# Reading a nanobody interface on a PqqD family protein

The target was a small PqqD family protein from Alteromonadaceae. The site occupied by the binder, a nanobody of 120 residues, ran across the target's β-strands and onto the neighbouring helices, combining exposed backbone, hydrophobic patches and acidic side chains.

Target sequence: MADYQLKPDLLLQKVADEMVLLEPESGEYFTLNSVGADMLELMQQGKSGAEIATQIAEDYDVTAEQVATDFNDLLQQLVKANLAEQVSD

Starting nanobody sequence: EVQLVESGGGLVQPGGSLRLSCAASGFTFSDYYMHWVRQAPGKGLEWIGRIDTDGSTIYAPSLKSLVTISRDNSKNTLYLQMNSLRAEDTATYYCVREEGVFPLGRLSHWGQGTTVTVSS

All structures and binding outcomes here were computed, and none was measured in an experiment. Residues are numbered sequentially along each chain, without an antibody numbering scheme.

In the starting model, the nanobody's third complementarity-determining region (CDR3) lay along the edge of a target strand. Binder residues Pro103, Gly105 and Leu107 formed backbone hydrogen bonds with target Asn33, Thr31 and Tyr29, respectively. From CDR2, Arg50 paired with target Glu18 and Ile58 rested against target Val15, while framework residues Leu45 and Trp47 met target Tyr29.

Each trial made one swap in the baseline, meaning the best design up to that point, and was compared with it.

## CDR3 beside Asn33 and Glu28 of the target

Trial 1 introduced p.Phe102Pro, and predicted affinity rose. Binder Phe102 had leaned on target Asn33 and made a hydrogen bond through its backbone to target Gln77, whereas proline only grazed those residues. Nearby, binder Pro103 gained contact with target Gly36, and binder Leu104 lost contact with target Leu83.

Since position 102 now did less directly, the benefit may have come from loop shape. Proline restricts backbone rotation, and consecutive prolines could have held the tip of CDR3 in a conformation that suited the site. The swap was carried forward into the baseline.

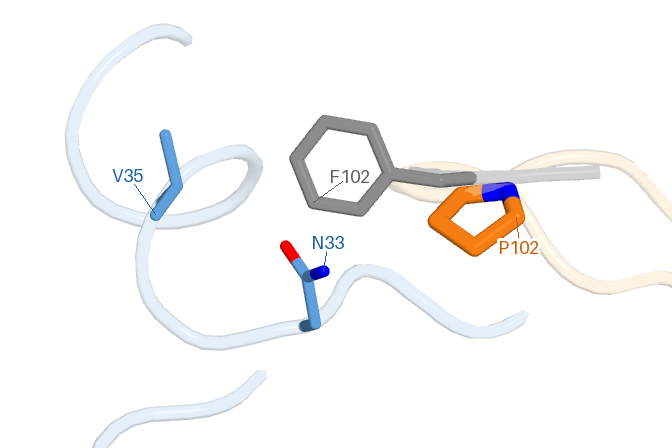
The p.Phe102Pro swap near target Asn33 and Val35, with the old side chain in gray, the new one in orange and target residues in blue. These views use one predicted model apiece and draw its polar contacts as dashes; some don't hold up in repeat predictions, and the text doesn't count them.

In trial 2, p.Arg106Lys was predicted to be harmless, with no clear gain. Binder Arg106 had formed a salt bridge with target Glu28 and lain against target Phe30. Lysine preserved both interactions and also pressed against Glu28. Both side chains carry a positive charge at the end of a flexible hydrocarbon stem, which probably let either serve an acid next to an aromatic ring. The baseline kept arginine.

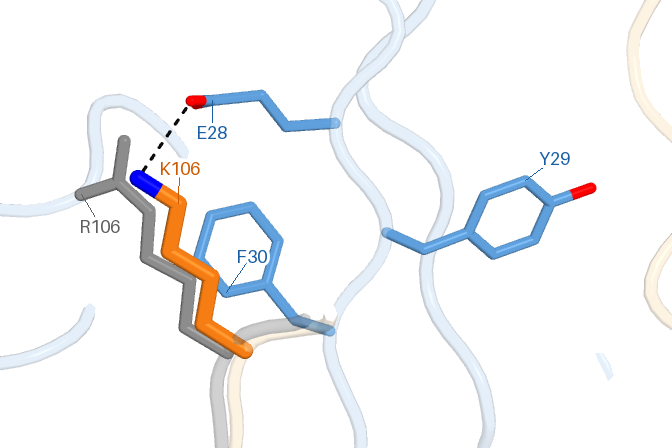
The p.Arg106Lys swap with target Glu28, Tyr29 and Phe30.

## CDR2 at position 54

With p.Asp54Ser in trial 3, predicted affinity rose. Neither aspartate nor serine made a lasting contact with the target from this position. The contact that changed lay elsewhere: binder Glu98, already hydrogen-bonded to target Thr31, now also fitted closely against it.

Removing a negative charge might have eased the approach to an acidic surface, or serine might have subtly altered CDR2, but the contacts did not establish a cause. The swap was retained, making the baseline p.Phe102Pro + p.Asp54Ser.

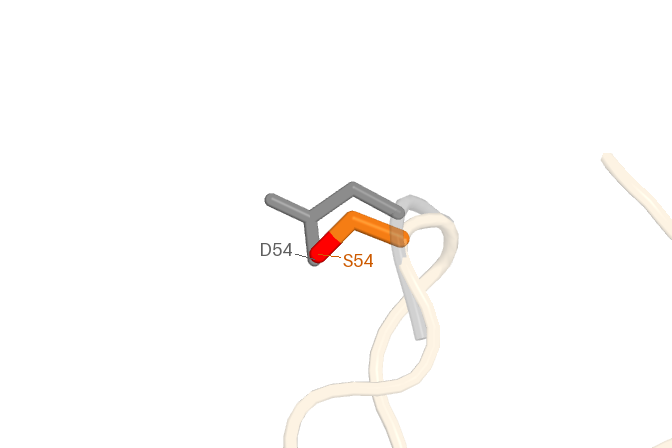
The p.Asp54Ser swap, with no target residue near enough to be drawn.

## CDR3 along the target strand

Trial 4 tested p.Arg106Lys on this updated baseline, and predicted affinity stayed about level. Lysine again reproduced arginine's salt bridge to target Glu28 and its contact with target Phe30. Binder Leu45 picked up target Gly27, while binder Ile58 lost a contact that it had in the baseline with target Glu18. The two basic residues thus looked interchangeable in both backgrounds, and arginine remained.

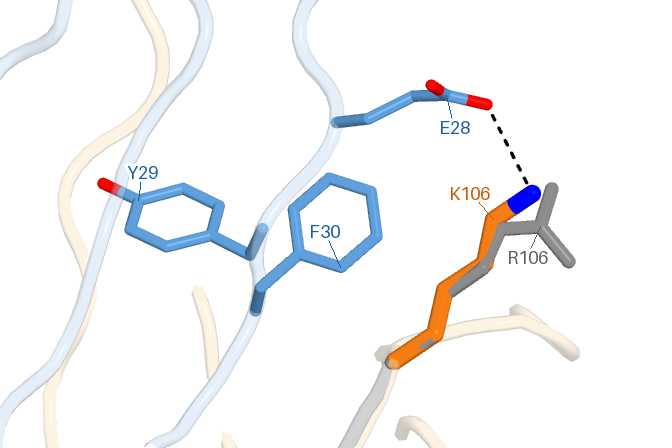
Target Glu28, Tyr29 and Phe30 around the p.Arg106Lys swap.

The swap in trial 5, p.Glu98Ser, was predicted to be very harmful. Binder Glu98 had both hydrogen-bonded to target Thr31 and nestled against it, but serine maintained no contact with the target. Although serine can form hydrogen bonds, it is much shorter and lacks glutamate's charged carboxylate. It probably could not reach the threonine hydroxyl, so keeping the position polar was insufficient. Glu98 stayed.

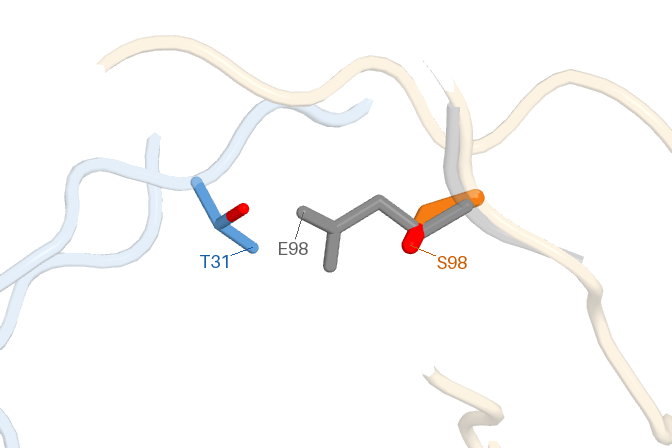
The p.Glu98Ser swap beside target Thr31.

Trial 6 made p.Gly105His, and predicted affinity fell. The backbone hydrogen bond from this position to target Thr31 survived, but the surroundings shifted. Binder Glu98 and Pro103 lost their close fit against target Thr31 and Gly36, respectively, while binder Leu45 gained target Gly27 and binder Leu104 regained target Leu83.

Histidine therefore added bulk without adding a side-chain contact of its own. Glycine's small size and backbone freedom may have helped CDR3 settle along the strand, and the baseline kept it.

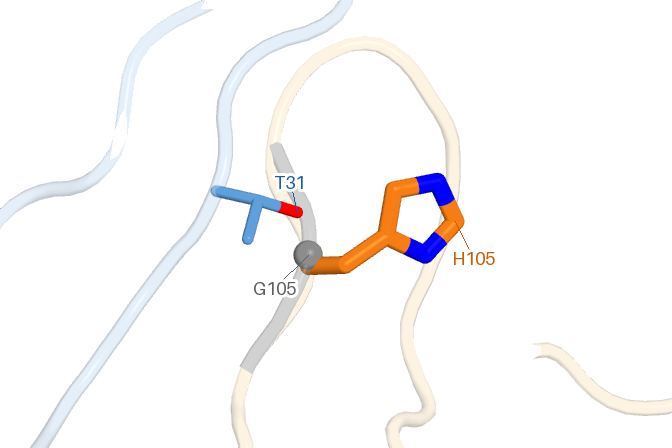
The p.Gly105His swap beside target Thr31.

## CDR2 facing Val15 and Glu18 of the target

After p.Arg50Gly in trial 7, predicted affinity fell sharply. Binder Arg50 had formed a salt bridge with target Glu18, and glycine, having no side chain, offered nothing in its place. Loss of the charge pair was the simplest explanation, although glycine could also have loosened the local backbone. The swap was discarded.

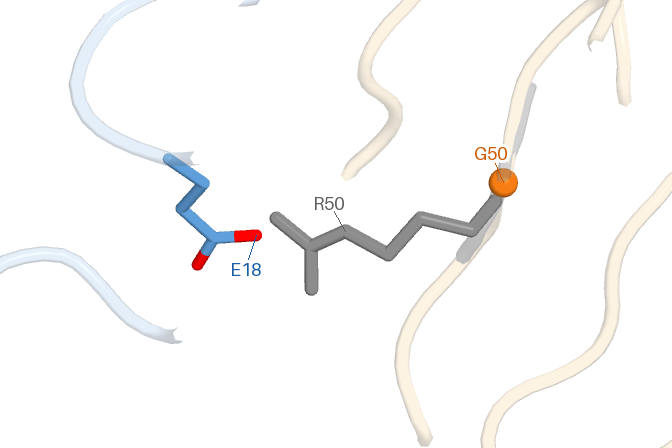
The p.Arg50Gly swap opposite target Glu18.

Trial 8 reversed the charge with p.Arg50Glu, which was predicted to be harmful. The salt bridge gave way to a negative charge close to target Glu18, and binder Glu98 no longer sat snugly against target Thr31. Both replacements of Arg50 suggested a preference for a positive partner here. Repulsion could not be the whole story, because the fall was larger with uncharged glycine, a difference the contacts did not explain. Arginine was retained.

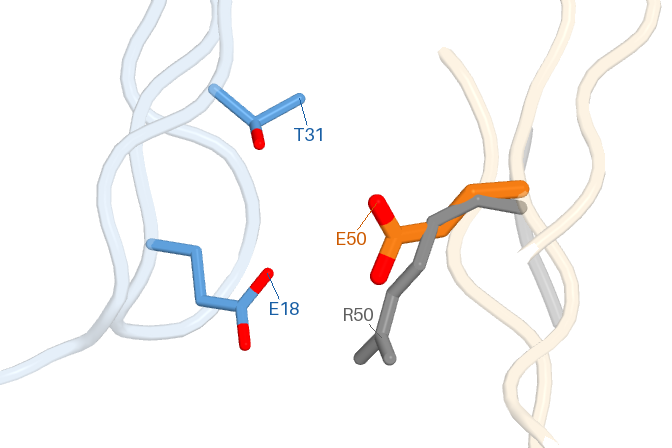
The p.Arg50Glu swap with target Glu18 and Thr31.

In trial 9, p.Ile58Val made predicted affinity fall. In the baseline, binder Ile58 rested against both target Val15 and Glu18. Valine lost Val15 and only brushed Glu18, and the close fit of binder Glu98 against target Thr31 also lapsed. Valine shares isoleucine's hydrophobic, branched character but is one carbon smaller, and that extra reach appeared to matter. The baseline was unchanged.

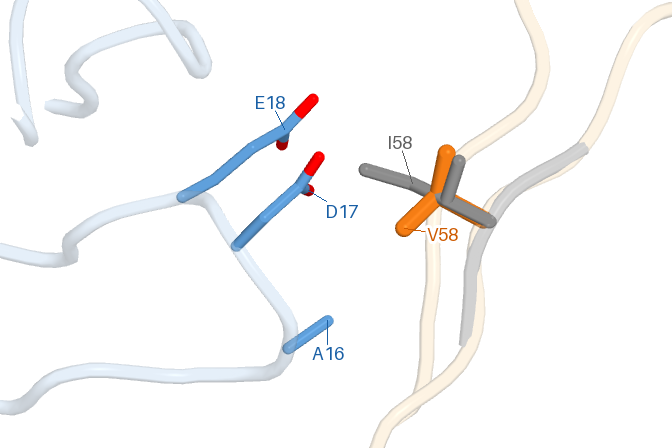
The p.Ile58Val swap near target Ala16, Asp17 and Glu18, with the old binder superimposed on the new pose.

## CDR3 from the helices to the strand

Trial 10 brought in p.Pro103Gln, and predicted affinity fell steeply. Binder Pro103 had tucked against Gly36 and Leu74 in the target's helices while its backbone bonded to that of target Asn33. Glutamine lost this hydrogen bond and made only glancing contacts, including with target Asn33, Asp70, Leu74 and Gln77. Binder Glu98 also eased away from target Thr31. A flexible polar chain seemed a poor substitute for a compact ring that fixed the backbone, so proline stayed.

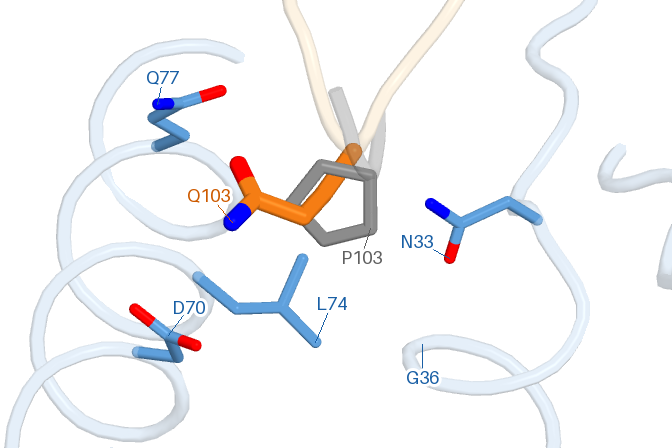
The p.Pro103Gln swap among target Asn33, Gly36, Asp70, Leu74 and Gln77.

For trial 11, p.Arg106Met was predicted to be harmful. Methionine still lay against target Phe30 but could not replace arginine's salt bridge with target Glu28, and binder Glu98 lost its snug contact with target Thr31. The comparison with lysine was informative: both replacements were long and flexible, yet only the charged one matched arginine. This pointed to the positive charge as the useful feature, and Arg106 was kept.

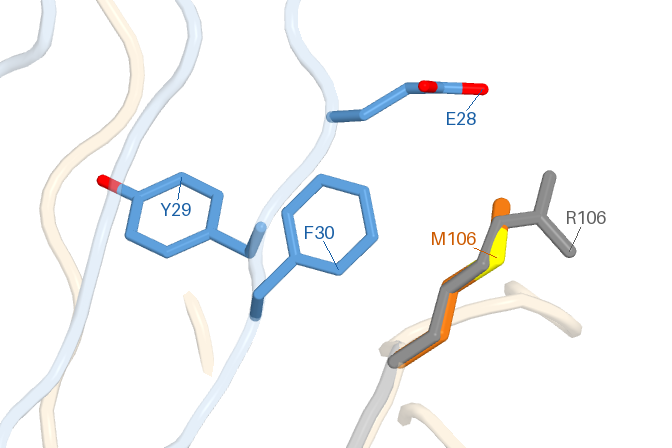
The p.Arg106Met swap with target Glu28, Tyr29 and Phe30.

Trial 12 exchanged isomers with p.Leu107Ile, and predicted affinity fell by a large margin. Like leucine, isoleucine lay against target Tyr29 and shared a backbone hydrogen bond with it, while binder Leu104 regained target Leu83. These contacts did not account for the loss. Isoleucine branches closer to the backbone, which might have spoiled the fit against the tyrosine or within the nanobody itself. Leucine remained in the baseline.

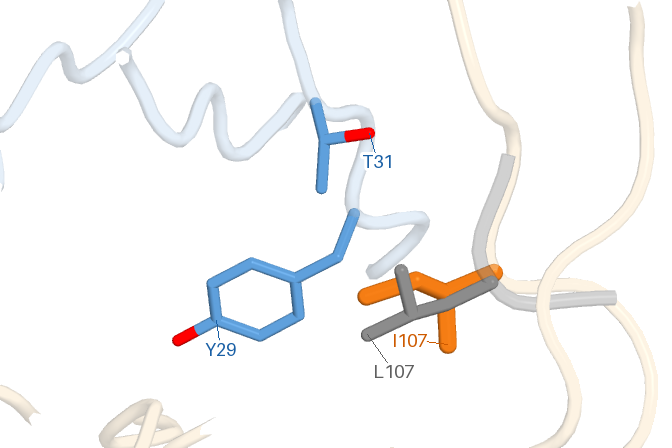
The p.Leu107Ile swap beside target Tyr29 and Thr31.

## CDR2 at position 58

The larger side chain of p.Ile58Tyr, in trial 13, was predicted to be very harmful. Where isoleucine had fitted against target Val15 and Glu18, tyrosine merely skimmed Val15. Binder Glu98 also lost its close fit with target Thr31. More volume had produced less contact, plausibly because a long, flat ring could not occupy the space that suited a branched aliphatic chain. The swap was dropped.

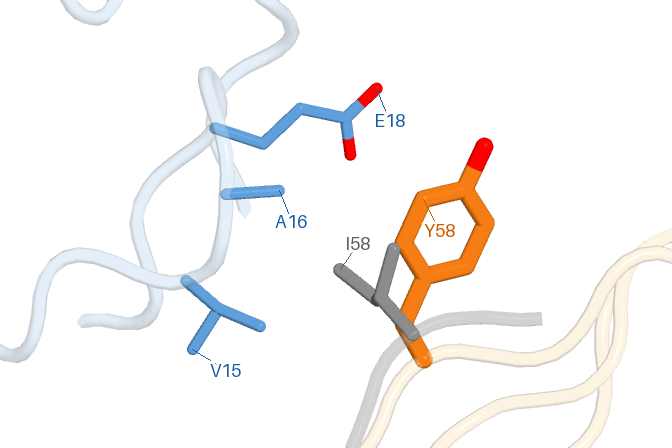
The p.Ile58Tyr swap near target Val15, Ala16 and Glu18.

Trial 14 tested p.Ile58Thr, and predicted affinity fell sharply. Threonine made only faint contact with target Val15 and Ala16. Binder Trp47 and Glu98 stopped fitting closely against target Tyr29 and Thr31, respectively, although binder Leu104 regained target Leu83.

Threonine resembles valine in shape but has a hydroxyl in place of a methyl group, so its larger penalty suggested a cost of polarity on top of lost reach. Together, the swaps here implied a need for a nonpolar side chain of about isoleucine's size, and Ile58 stayed.

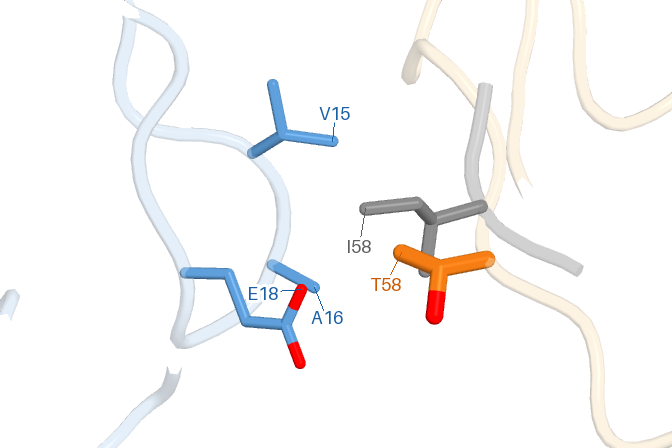
The p.Ile58Thr swap near target Val15, Ala16 and Glu18.

## CDR3 at positions 103 and 107

In trial 15, p.Pro103Tyr was predicted to be very harmful. Tyrosine kept the backbone hydrogen bond to target Asn33 and the contact with Gly36. It also reached target Val35 and Asp70, forming a hydrogen bond with the latter. However, it gave up target Leu74, and binder Glu98 loosened against target Thr31.

The new contacts evidently did not compensate. Tyrosine and glutamine both removed proline's backbone constraint and its close fit against target Leu74, either of which could underlie their penalties. Proline was retained.

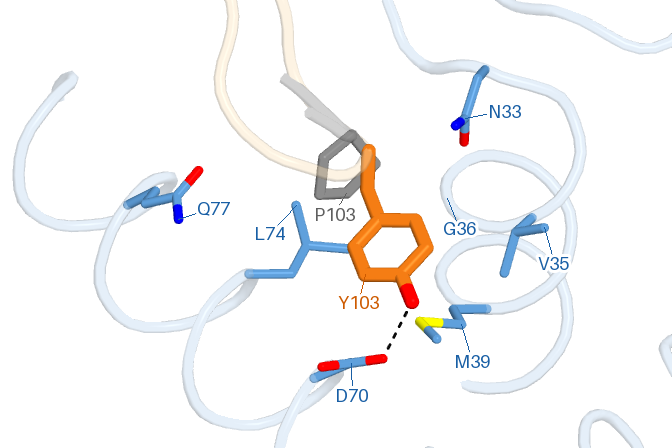
The p.Pro103Tyr swap among target Asn33, Val35, Gly36, Met39, Asp70, Leu74 and Gln77.

With p.Leu107Ala in trial 16, predicted affinity fell steeply. Alanine still touched target Tyr29 and preserved the backbone hydrogen bond, while binder Glu98 lost its close contact with target Thr31. A methyl group probably covered less of the tyrosine ring than leucine had. Because the equally sized isoleucine had also fared badly, the position seemed to depend on leucine's particular shape. The swap was not kept.

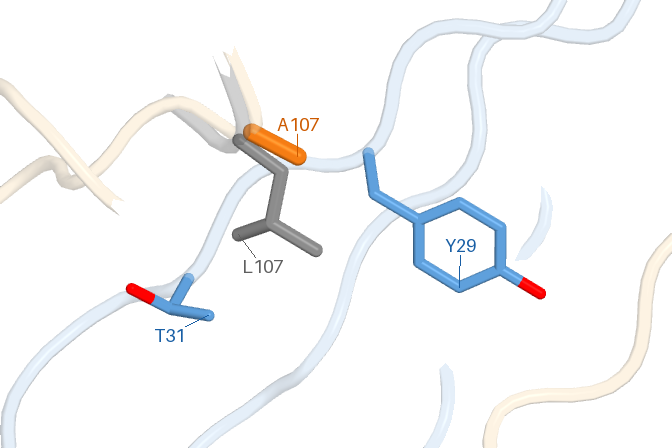
The p.Leu107Ala swap beside target Tyr29 and Thr31.

## CDR2 at position 59

Trial 17 made p.Tyr59Ser, which was predicted to be harmless but brought no clear benefit. Tyrosine and serine each had only marginal contact with target Val15. The aromatic ring apparently contributed little to the interface, even though it adjoined the sensitive binder residue Ile58. The baseline kept tyrosine.

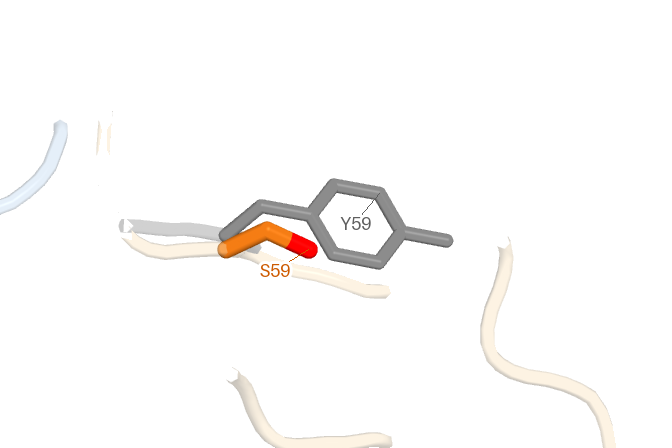
The p.Tyr59Ser swap, with no target residue close enough to appear.

## The interface as a whole

The best design was p.Phe102Pro + p.Asp54Ser. Its predicted affinity was far above that of the starting nanobody, and its interface was modelled with moderate confidence.

Final nanobody sequence: EVQLVESGGGLVQPGGSLRLSCAASGFTFSDYYMHWVRQAPGKGLEWIGRIDTSGSTIYAPSLKSLVTISRDNSKNTLYLQMNSLRAEDTATYYCVREEGVPPLGRLSHWGQGTTVTVSS

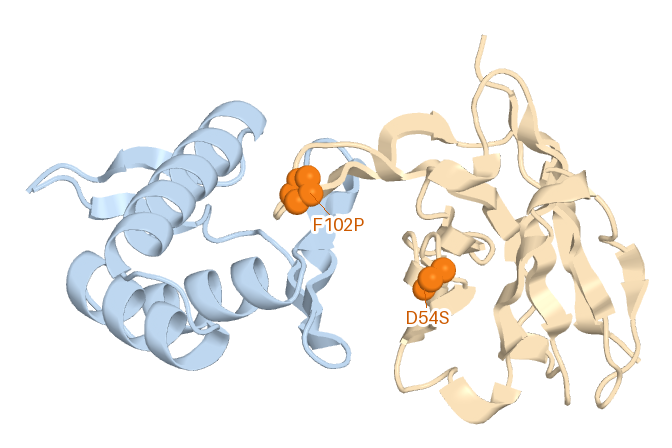
The whole final complex, with the target in pale blue, the binder in pale orange and the side chains from p.Phe102Pro + p.Asp54Ser as orange spheres.

For this target, the predictions favored a CDR3 whose backbone paired with target Tyr29, Thr31 and Asn33. On the binder, that went with a compact proline at 103, glycine at 105 and leucine at 107, plus a glutamate at 98 able to reach target Thr31. They also favored positive charges opposite the target's acids, with arginine at 50 for Glu18 and arginine or lysine at 106 for Glu28, and a nonpolar isoleucine at 58 against target Val15.

Binder Leu104 lay among target Phe30, Leu32, Gln77 and Leu78, and framework Leu45, Trp47 and Trp110 gathered around target Tyr29, though no swap tested these positions. Proline at 102 and serine at 54 were favored despite little or no direct contact, presumably through indirect effects.

The predictions argued against removing the positive charge at binder position 50 or 106, shortening 98, adding bulk at 105, replacing the proline at 103, or changing size and shape at 58 and 107, where even conservative swaps lowered predicted affinity.